# Substitutions in a minibinder against a DUF484 family protein

The target was a DUF484 family protein from Pseudomonadota: MTATLDSSTVAQYLTDHPGFFEEHAGLLGDVKLSSPLTGRTVSLQERQMEVMRDKYKALELRMSNLSRLADENLAIANKFHKWNQILLQAGKDADLPRTLADGLQTTFDVPQVTVRLWQTAEQYAGAWFTQEVSGDARMFANSLLAPYCGSNHDFEAVRWLDDAGKVLSTAILPLRVPGKGGPAFGLLILGSPQAERFTSEMATDFLVHIGETASAALLSLRAPA

The starting design was a 63-residue minibinder: SRKEMIRLLLENFLSLLESQYERFKRAVDDADDDNPVLKAYKKIIEKKMAEAIAYIKEEIKKA

Co-folded model of the target and the binder:
Amino acid sequence: MTATLDSSTVAQYLTDHPGFFEEHAGLLGDVKLSSPLTGRTVSLQERQMEVMRDKYKALELRMSNLSRLADENLAIANKFHKWNQILLQAGKDADLPRTLADGLQTTFDVPQVTVRLWQTAEQYAGAWFTQEVSGDARMFANSLLAPYCGSNHDFEAVRWLDDAGKVLSTAILPLRVPGKGGPAFGLLILGSPQAERFTSEMATDFLVHIGETASAALLSLRAPA
Amino acid sequence: SRKEMIRLLLENFLSLLESQYERFKRAVDDADDDNPVLKAYKKIIEKKMAEAIAYIKEEIKKA
Repeated sequence: MTATLDSSTVAQYLTDHPGFFEEHAGLLGDVKLSSPLTGRTVSLQERQMEVMRDKYKALELRMSNLSRLADENLAIANKFHKWNQILLQAGKDADLPRTLADGLQTTFDVPQVTVRLWQTAEQYAGAWFTQEVSGDARMFANSLLAPYCGSNHDFEAVRWLDDAGKVLSTAILPLRVPGKGGPAFGLLILGSPQAERFTSEMATDFLVHIGETASAALLSLRAPA
Repeated sequence: SRKEMIRLLLENFLSLLESQYERFKRAVDDADDDNPVLKAYKKIIEKKMAEAIAYIKEEIKKA
């Protein structure tokens, strides 16, 4: 009389006896399974090879995605490093806003960048970067809790760009004293003729850091407290 | 002051690196990290990020 074995008992036995297939190596070639990949009957050993290949393909995809993220992070960090070097070498004078904007354009491949400041030291009252700032623009800047990143809806601030008519997407960054909640003292404006340039969630996180860097660099132009 | 500006710029750069590291950690945690190749890759990136962070922290102390 042969005892009946159920599948869970067999599975438990094989789990408890890891040397089973070393002792019965011939079974690896003799056991037949259906392949979910081809539908053909295959040996247990062939099935095991198929499973390993699938795992390696999945690993390759995950490694590719992580490598791309790491490459993107390195590229962004290198651009920030270059831009910080430009800002650290710049003088603390009326040329700083232009140096900052031009450096951002060249380092980050942004087609158009401009900046406007208010509450600046009296010596800057005639400077280009203090002109044409309406009360509405200042109120708009104060209302931005985070950078705007999206379509150009004909914003007043975007009109400060030299070629505003070509701007399809924009980033509008409020400038605030770092580490303090308070009113904005300026706006940094990025513009692109590509509608998709400033719509990414990744770009939004990056824009916060751009705004904080610009804020820190431009503090020297503000009026004394 | 120039020292205050240098410090603020370096602190912002450190914040960027830390944010990038957290995004990378989440991407690895979302993957099957029982795989030893993924674990080794994670360790390499973590070491490089930690070295960069340590370097920036030392520069902040000098400012």

The site lay mostly on target helices, spanning L59 to L96 and D205 to L219. It mixed hydrophobic side chains, such as M63, L66, F80 and L88, with polar and charged ones, such as R62, N73 and D205. All structures and outcomes described here were computed, and none was checked by experiment.

The binder consisted of two helices joined by a loop. The starting design, which served as the first lead, could not be placed reliably on the target, so its contacts were unknown.

## Round 1: F13S + V28R

Both substitutions fell in the binder's first helix, exchanging an aromatic ring for a small hydroxyl group and a valine for a long, charged side chain. The pair scored below the current lead and gave no dependable binding geometry. Lost hydrophobic surface may have been the cause, but the two effects could not be separated.

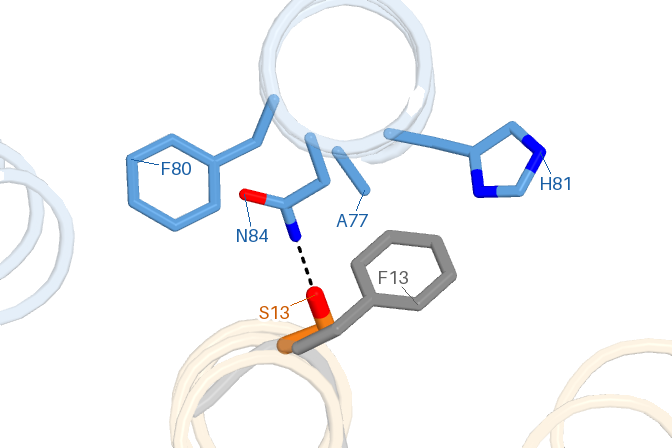
F13S is shown with target A77, F80, H81 and N84, with the old side chain gray, the new one orange and the target's residues blue. In every panel, a dashed line is a polar contact in that particular model; some don't hold up in repeat predictions, and the text doesn't count them.

## Round 2: Y41N

In the binder's second helix, a tyrosine became asparagine. Predicted affinity fell, and the placement stayed uncertain. Asparagine can still form hydrogen bonds, so the tyrosine's reach or broad ring was probably what mattered.

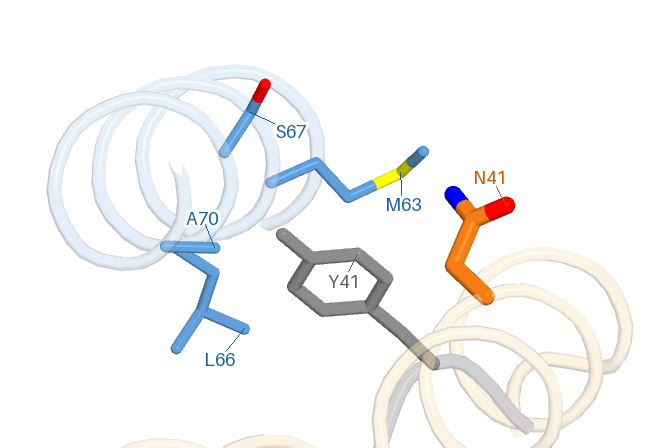
Y41N is shown with target M63, L66, S67 and A70.

## Round 3: L17F

Binder L17, in the first helix, gave way to a larger, aromatic residue. The substitution was predicted to be deleterious. No contacts could be assigned, though a rigid ring may have fitted poorly in space suited to leucine.

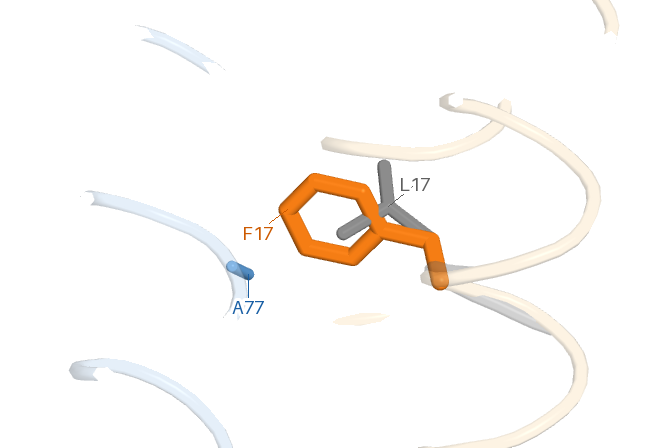
L17F appears beside target A77.

## Round 4: F24A

Late in the binder's first helix, a phenylalanine was trimmed to alanine. This variant was predicted to bind more weakly. Its position on the target was unresolved, but the ring plausibly supplied packing that a methyl group could not.

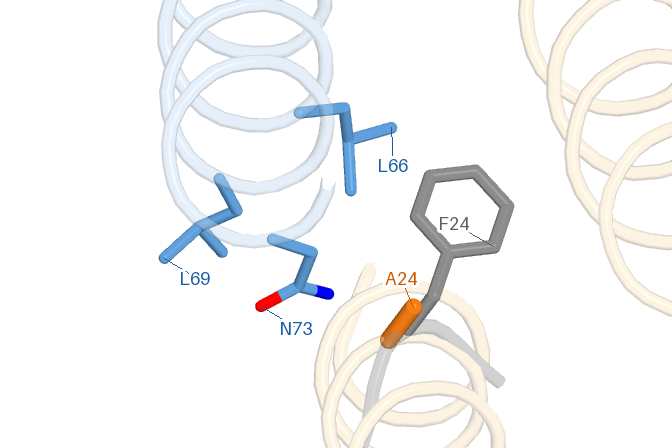
F24A is drawn with target L66, L69 and N73.

## Round 5: L9Y + F24S

The binder's first helix gained a ring at position 9 and gave one up at position 24. The result scored below the current lead, again without a trustworthy placement. This agreed with round 4 on the likely value of F24, although L9Y could also have contributed.

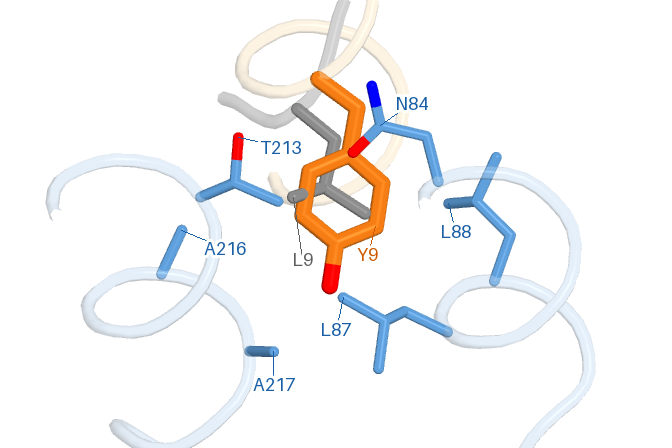
L9Y is shown among target N84, L87, L88, T213, A216 and A217.

## Round 6: L16T

Midway along the binder's first helix, leucine was replaced by the shorter, more polar threonine. Predicted affinity dropped. There were no reliable contacts to consult, but threonine offers less hydrophobic surface and favors helices less, and either property might have been responsible.

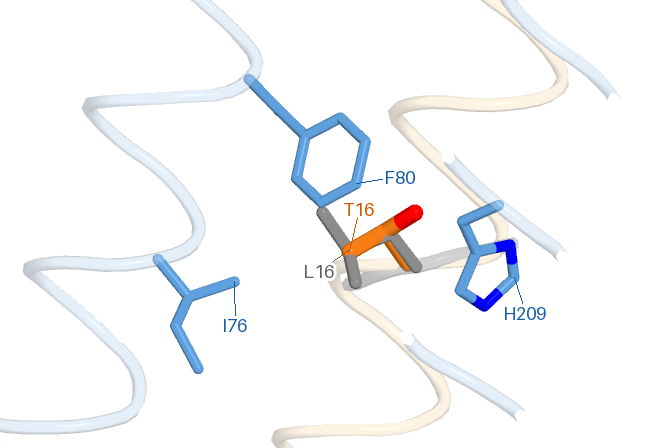
L16T appears with target I76, F80 and H209.

## Round 7: R2L + S15A

Two polar residues in the binder's first helix became nonpolar, removing a positive charge near the N-terminus. Together they were predicted to be deleterious, and the binding geometry remained unclear. A useful polar interaction may have been lost at either position.

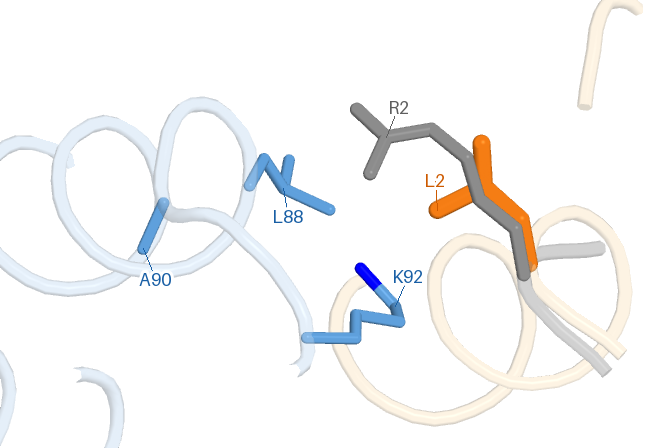
R2L is drawn with target L88, A90 and K92.

## Round 8: L9N + S15Q

Amide side chains replaced a leucine and a serine in the binder's first helix. The design scored below the current lead and could not be positioned with confidence. Position 9 may have needed a hydrophobic residue, although S15Q was an equally possible cause.

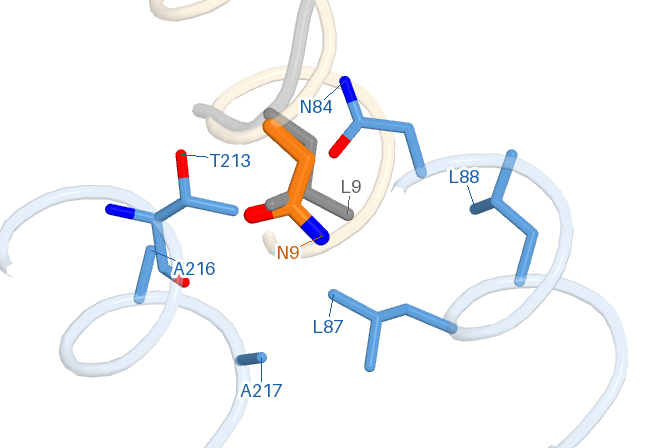
L9N is shown with target N84, L87, L88, T213, A216 and A217.

## Round 9: L9Y

The tyrosine from round 5 was tried alone, with binder F24 intact. Weaker binding was predicted, so this substitution was unfavorable in its own right. Its contacts were unknown, but tyrosine may have been too bulky or too polar to stand in for leucine.

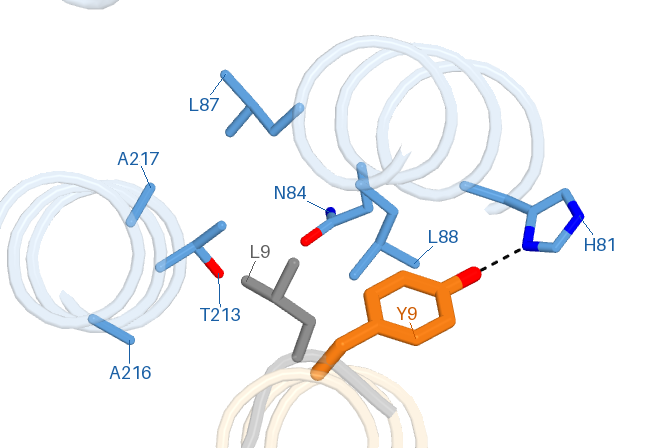
L9Y appears among target H81, N84, L87, L88, T213, A216 and A217.

## Round 10: L9T + L17E

Two leucines in the binder's first helix became threonine and glutamate. Predicted affinity fell, with the placement still unsettled. Every variant at either position had scored below the lead, which suggested a preference for leucine without showing which mattered more here.

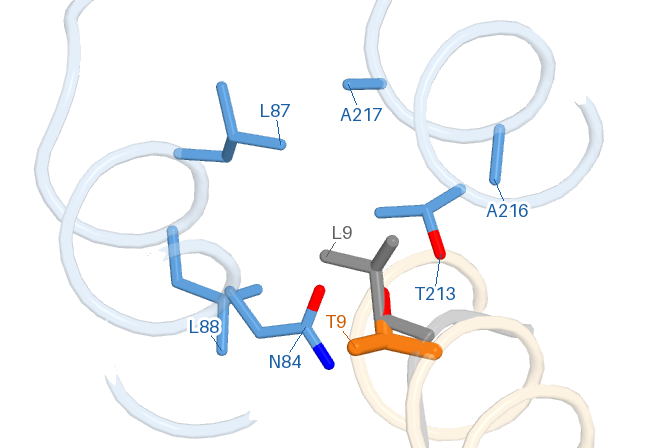
L9T is drawn with target N84, L87, L88, T213, A216 and A217.

## Round 11: V28I + Y41S

Binder V28 grew by one carbon, while Y41 in the second helix shrank to serine. The combination was predicted to be deleterious and yielded no clear interface. Round 2 made loss of the tyrosine a plausible explanation, leaving the effect of V28I unknown.

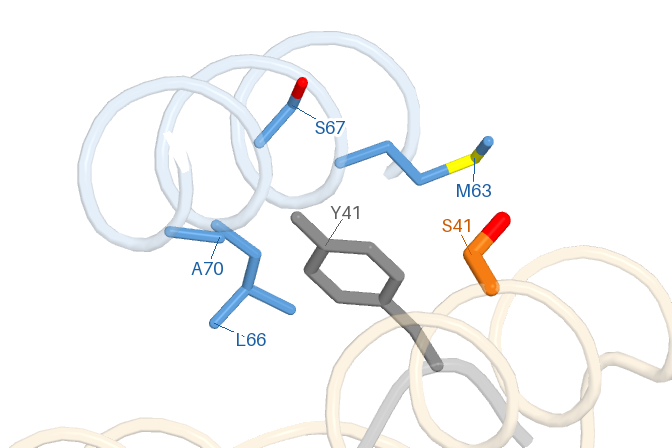
Y41S is shown with target M63, L66, S67 and A70.

## Round 12: D32F

An aspartate in the binder's acidic loop became phenylalanine. The change was predicted to be roughly neutral, and the starting design remained the current lead. The placement was still uncertain, so nothing indicated that the ring had found a partner.

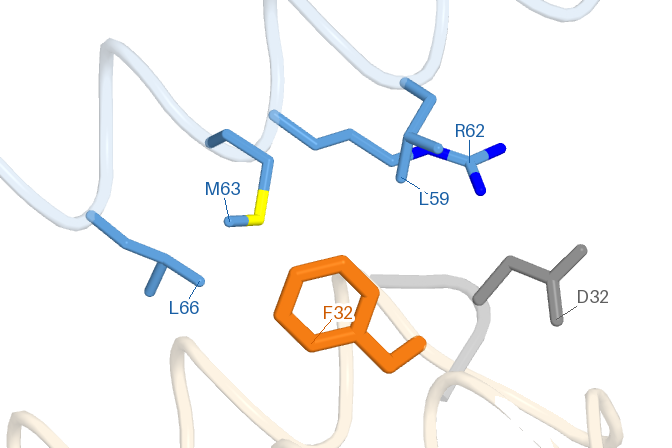
D32F appears with target L59, R62, M63 and L66.

## Round 13: V37P + I44E

Two hydrophobic residues in the binder's second helix, neither with known contacts, became proline and glutamate. The pair scored above the starting design, and both were carried forward in the new lead.

The binder could now be placed on the target. Its P37 only grazed target M63, and its E44 had no consistent partner there, so direct contacts did not explain the gain. Proline is often well tolerated at the start of a helix and may have stiffened this one, while glutamate may have encouraged its side of the helix to face solvent. Neither was tested alone.

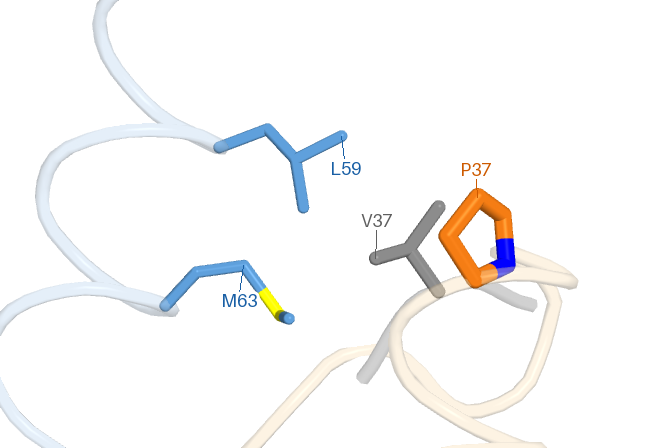
V37P is drawn with target L59 and M63.

## Round 14: V28T

Binder V28, near the end of the first helix, rested against target L66. Threonine kept its branched shape while replacing a methyl group with a hydroxyl. Predicted affinity rose sharply, and this design became the current lead.

T28 still lay against target L66. Elsewhere, binder L38 gained packing with target R62 and L66, and binder L9 with target N84, while binder N35 lost contact with target L59. The benefit may therefore have come from a reseating of the binder, perhaps because a hydroxyl suited the approach to the loop. Arginine and isoleucine had been tried here only in pairs and on the earlier lead, so they offered no clean comparison.

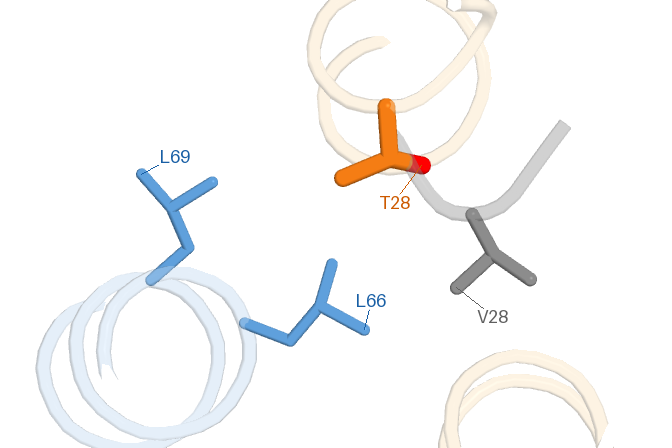
V28T is shown with target L66 and L69.

## Round 15: L16F

Binder L16, which nestled against target I76, F80 and H209, was enlarged to phenylalanine. The variant was predicted to bind more weakly than the current lead and was not kept.

F16 retained those partners, reached target A77 and F206, and made a backbone hydrogen bond to target H209. Binder S15 also bonded to H209, the backbone of binder S1 bonded to target K92, and binder L8 met target P178. However, binder R2 lost its hydrogen bond to the backbone of target A90, and binder M5 and L9 parted from target L96 and N84, respectively.

The ring probably shifted the first helix, trading well-fitted contacts for poorer ones. Taken with L16T, this suggested that leucine's size and shape suited the spot.

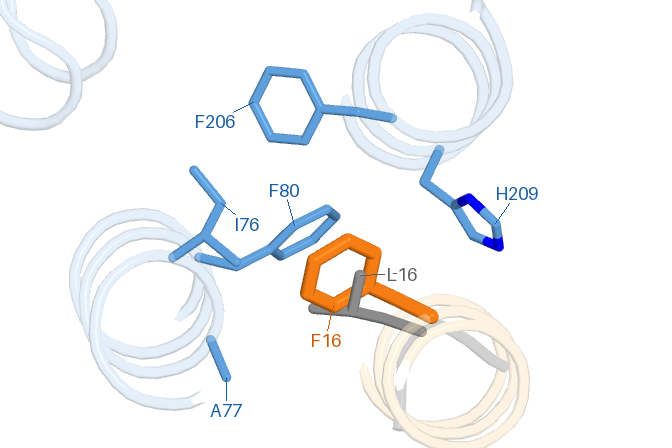
L16F appears among target I76, A77, F80, F206 and H209.

## Round 16: K39R

Binder K39, in the second helix, had no lasting contact with the target, and arginine preserved its positive charge. Predicted affinity was essentially unchanged, so the current lead stood. R39 did not engage the target either, which likely explained the neutral result.

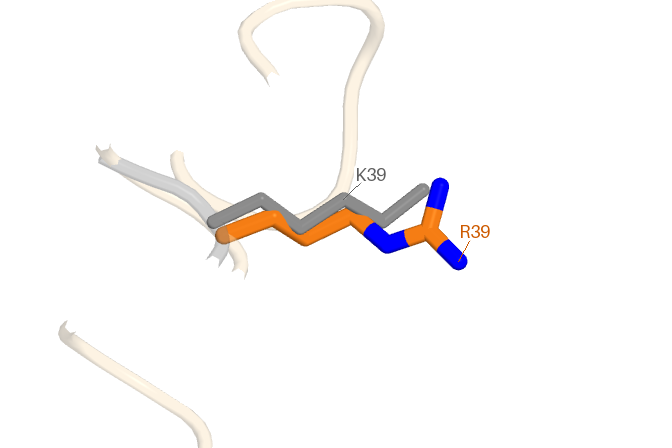
K39R is shown with no target residue near enough to be drawn.

## The final design and what the target favored

The best design came from round 14, carried V28T + V37P + I44E, and scored far above the start: SRKEMIRLLLENFLSLLESQYERFKRATDDADDDNPPLKAYKKEIEKKMAEAIAYIKEEIKKA

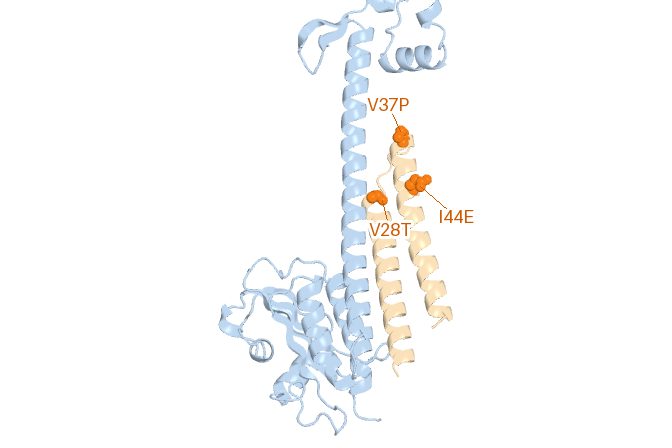
The whole final complex is shown with the target pale blue, the binder pale orange and the side chains that differ from the start as orange spheres.

Its interface was confidently modelled and offered possible explanations for the early rounds. At one end, binder M5 packed against target L88, L96 and A217, binder L8 against A216, and binder L9 against N84 and L88. In the middle, binder F13 met target A77, F80 and H81, beside binder L16 on I76, F80 and H209. The predictions favored leucine at 9 and 16 over aromatic replacements, and no design with a small polar residue at 9, 13 or 16 matched the lead.

At the other end, target L66 was surrounded by binder F24, T28, L38, Y41 and I45. Y41 also touched target M63 and hydrogen-bonded to S67, using both its ring and its hydroxyl. Here the predictions favored aromatic residues at 24 and 41, and threonine over valine at 28.

Polar contacts completed the interface. Binder R2 hydrogen-bonded to the target backbone at L88 and A90, binder N12 did so at E212, and binder Q20 at N73, a residue also touched by binder M49. Binder R23 and D30 formed salt bridges with target D205 and R62, respectively. None of these was tested in isolation.

Overall, the predictions favored a closely fitted hydrophobic face built on binder L9, F13, L16, F24 and Y41, with its polar partners retained, leucine kept at 17, and T28 accompanied by the P37 and E44 pair. They argued against stripping the rings from that face or enlarging its leucines, even where a larger side chain reached more of the target.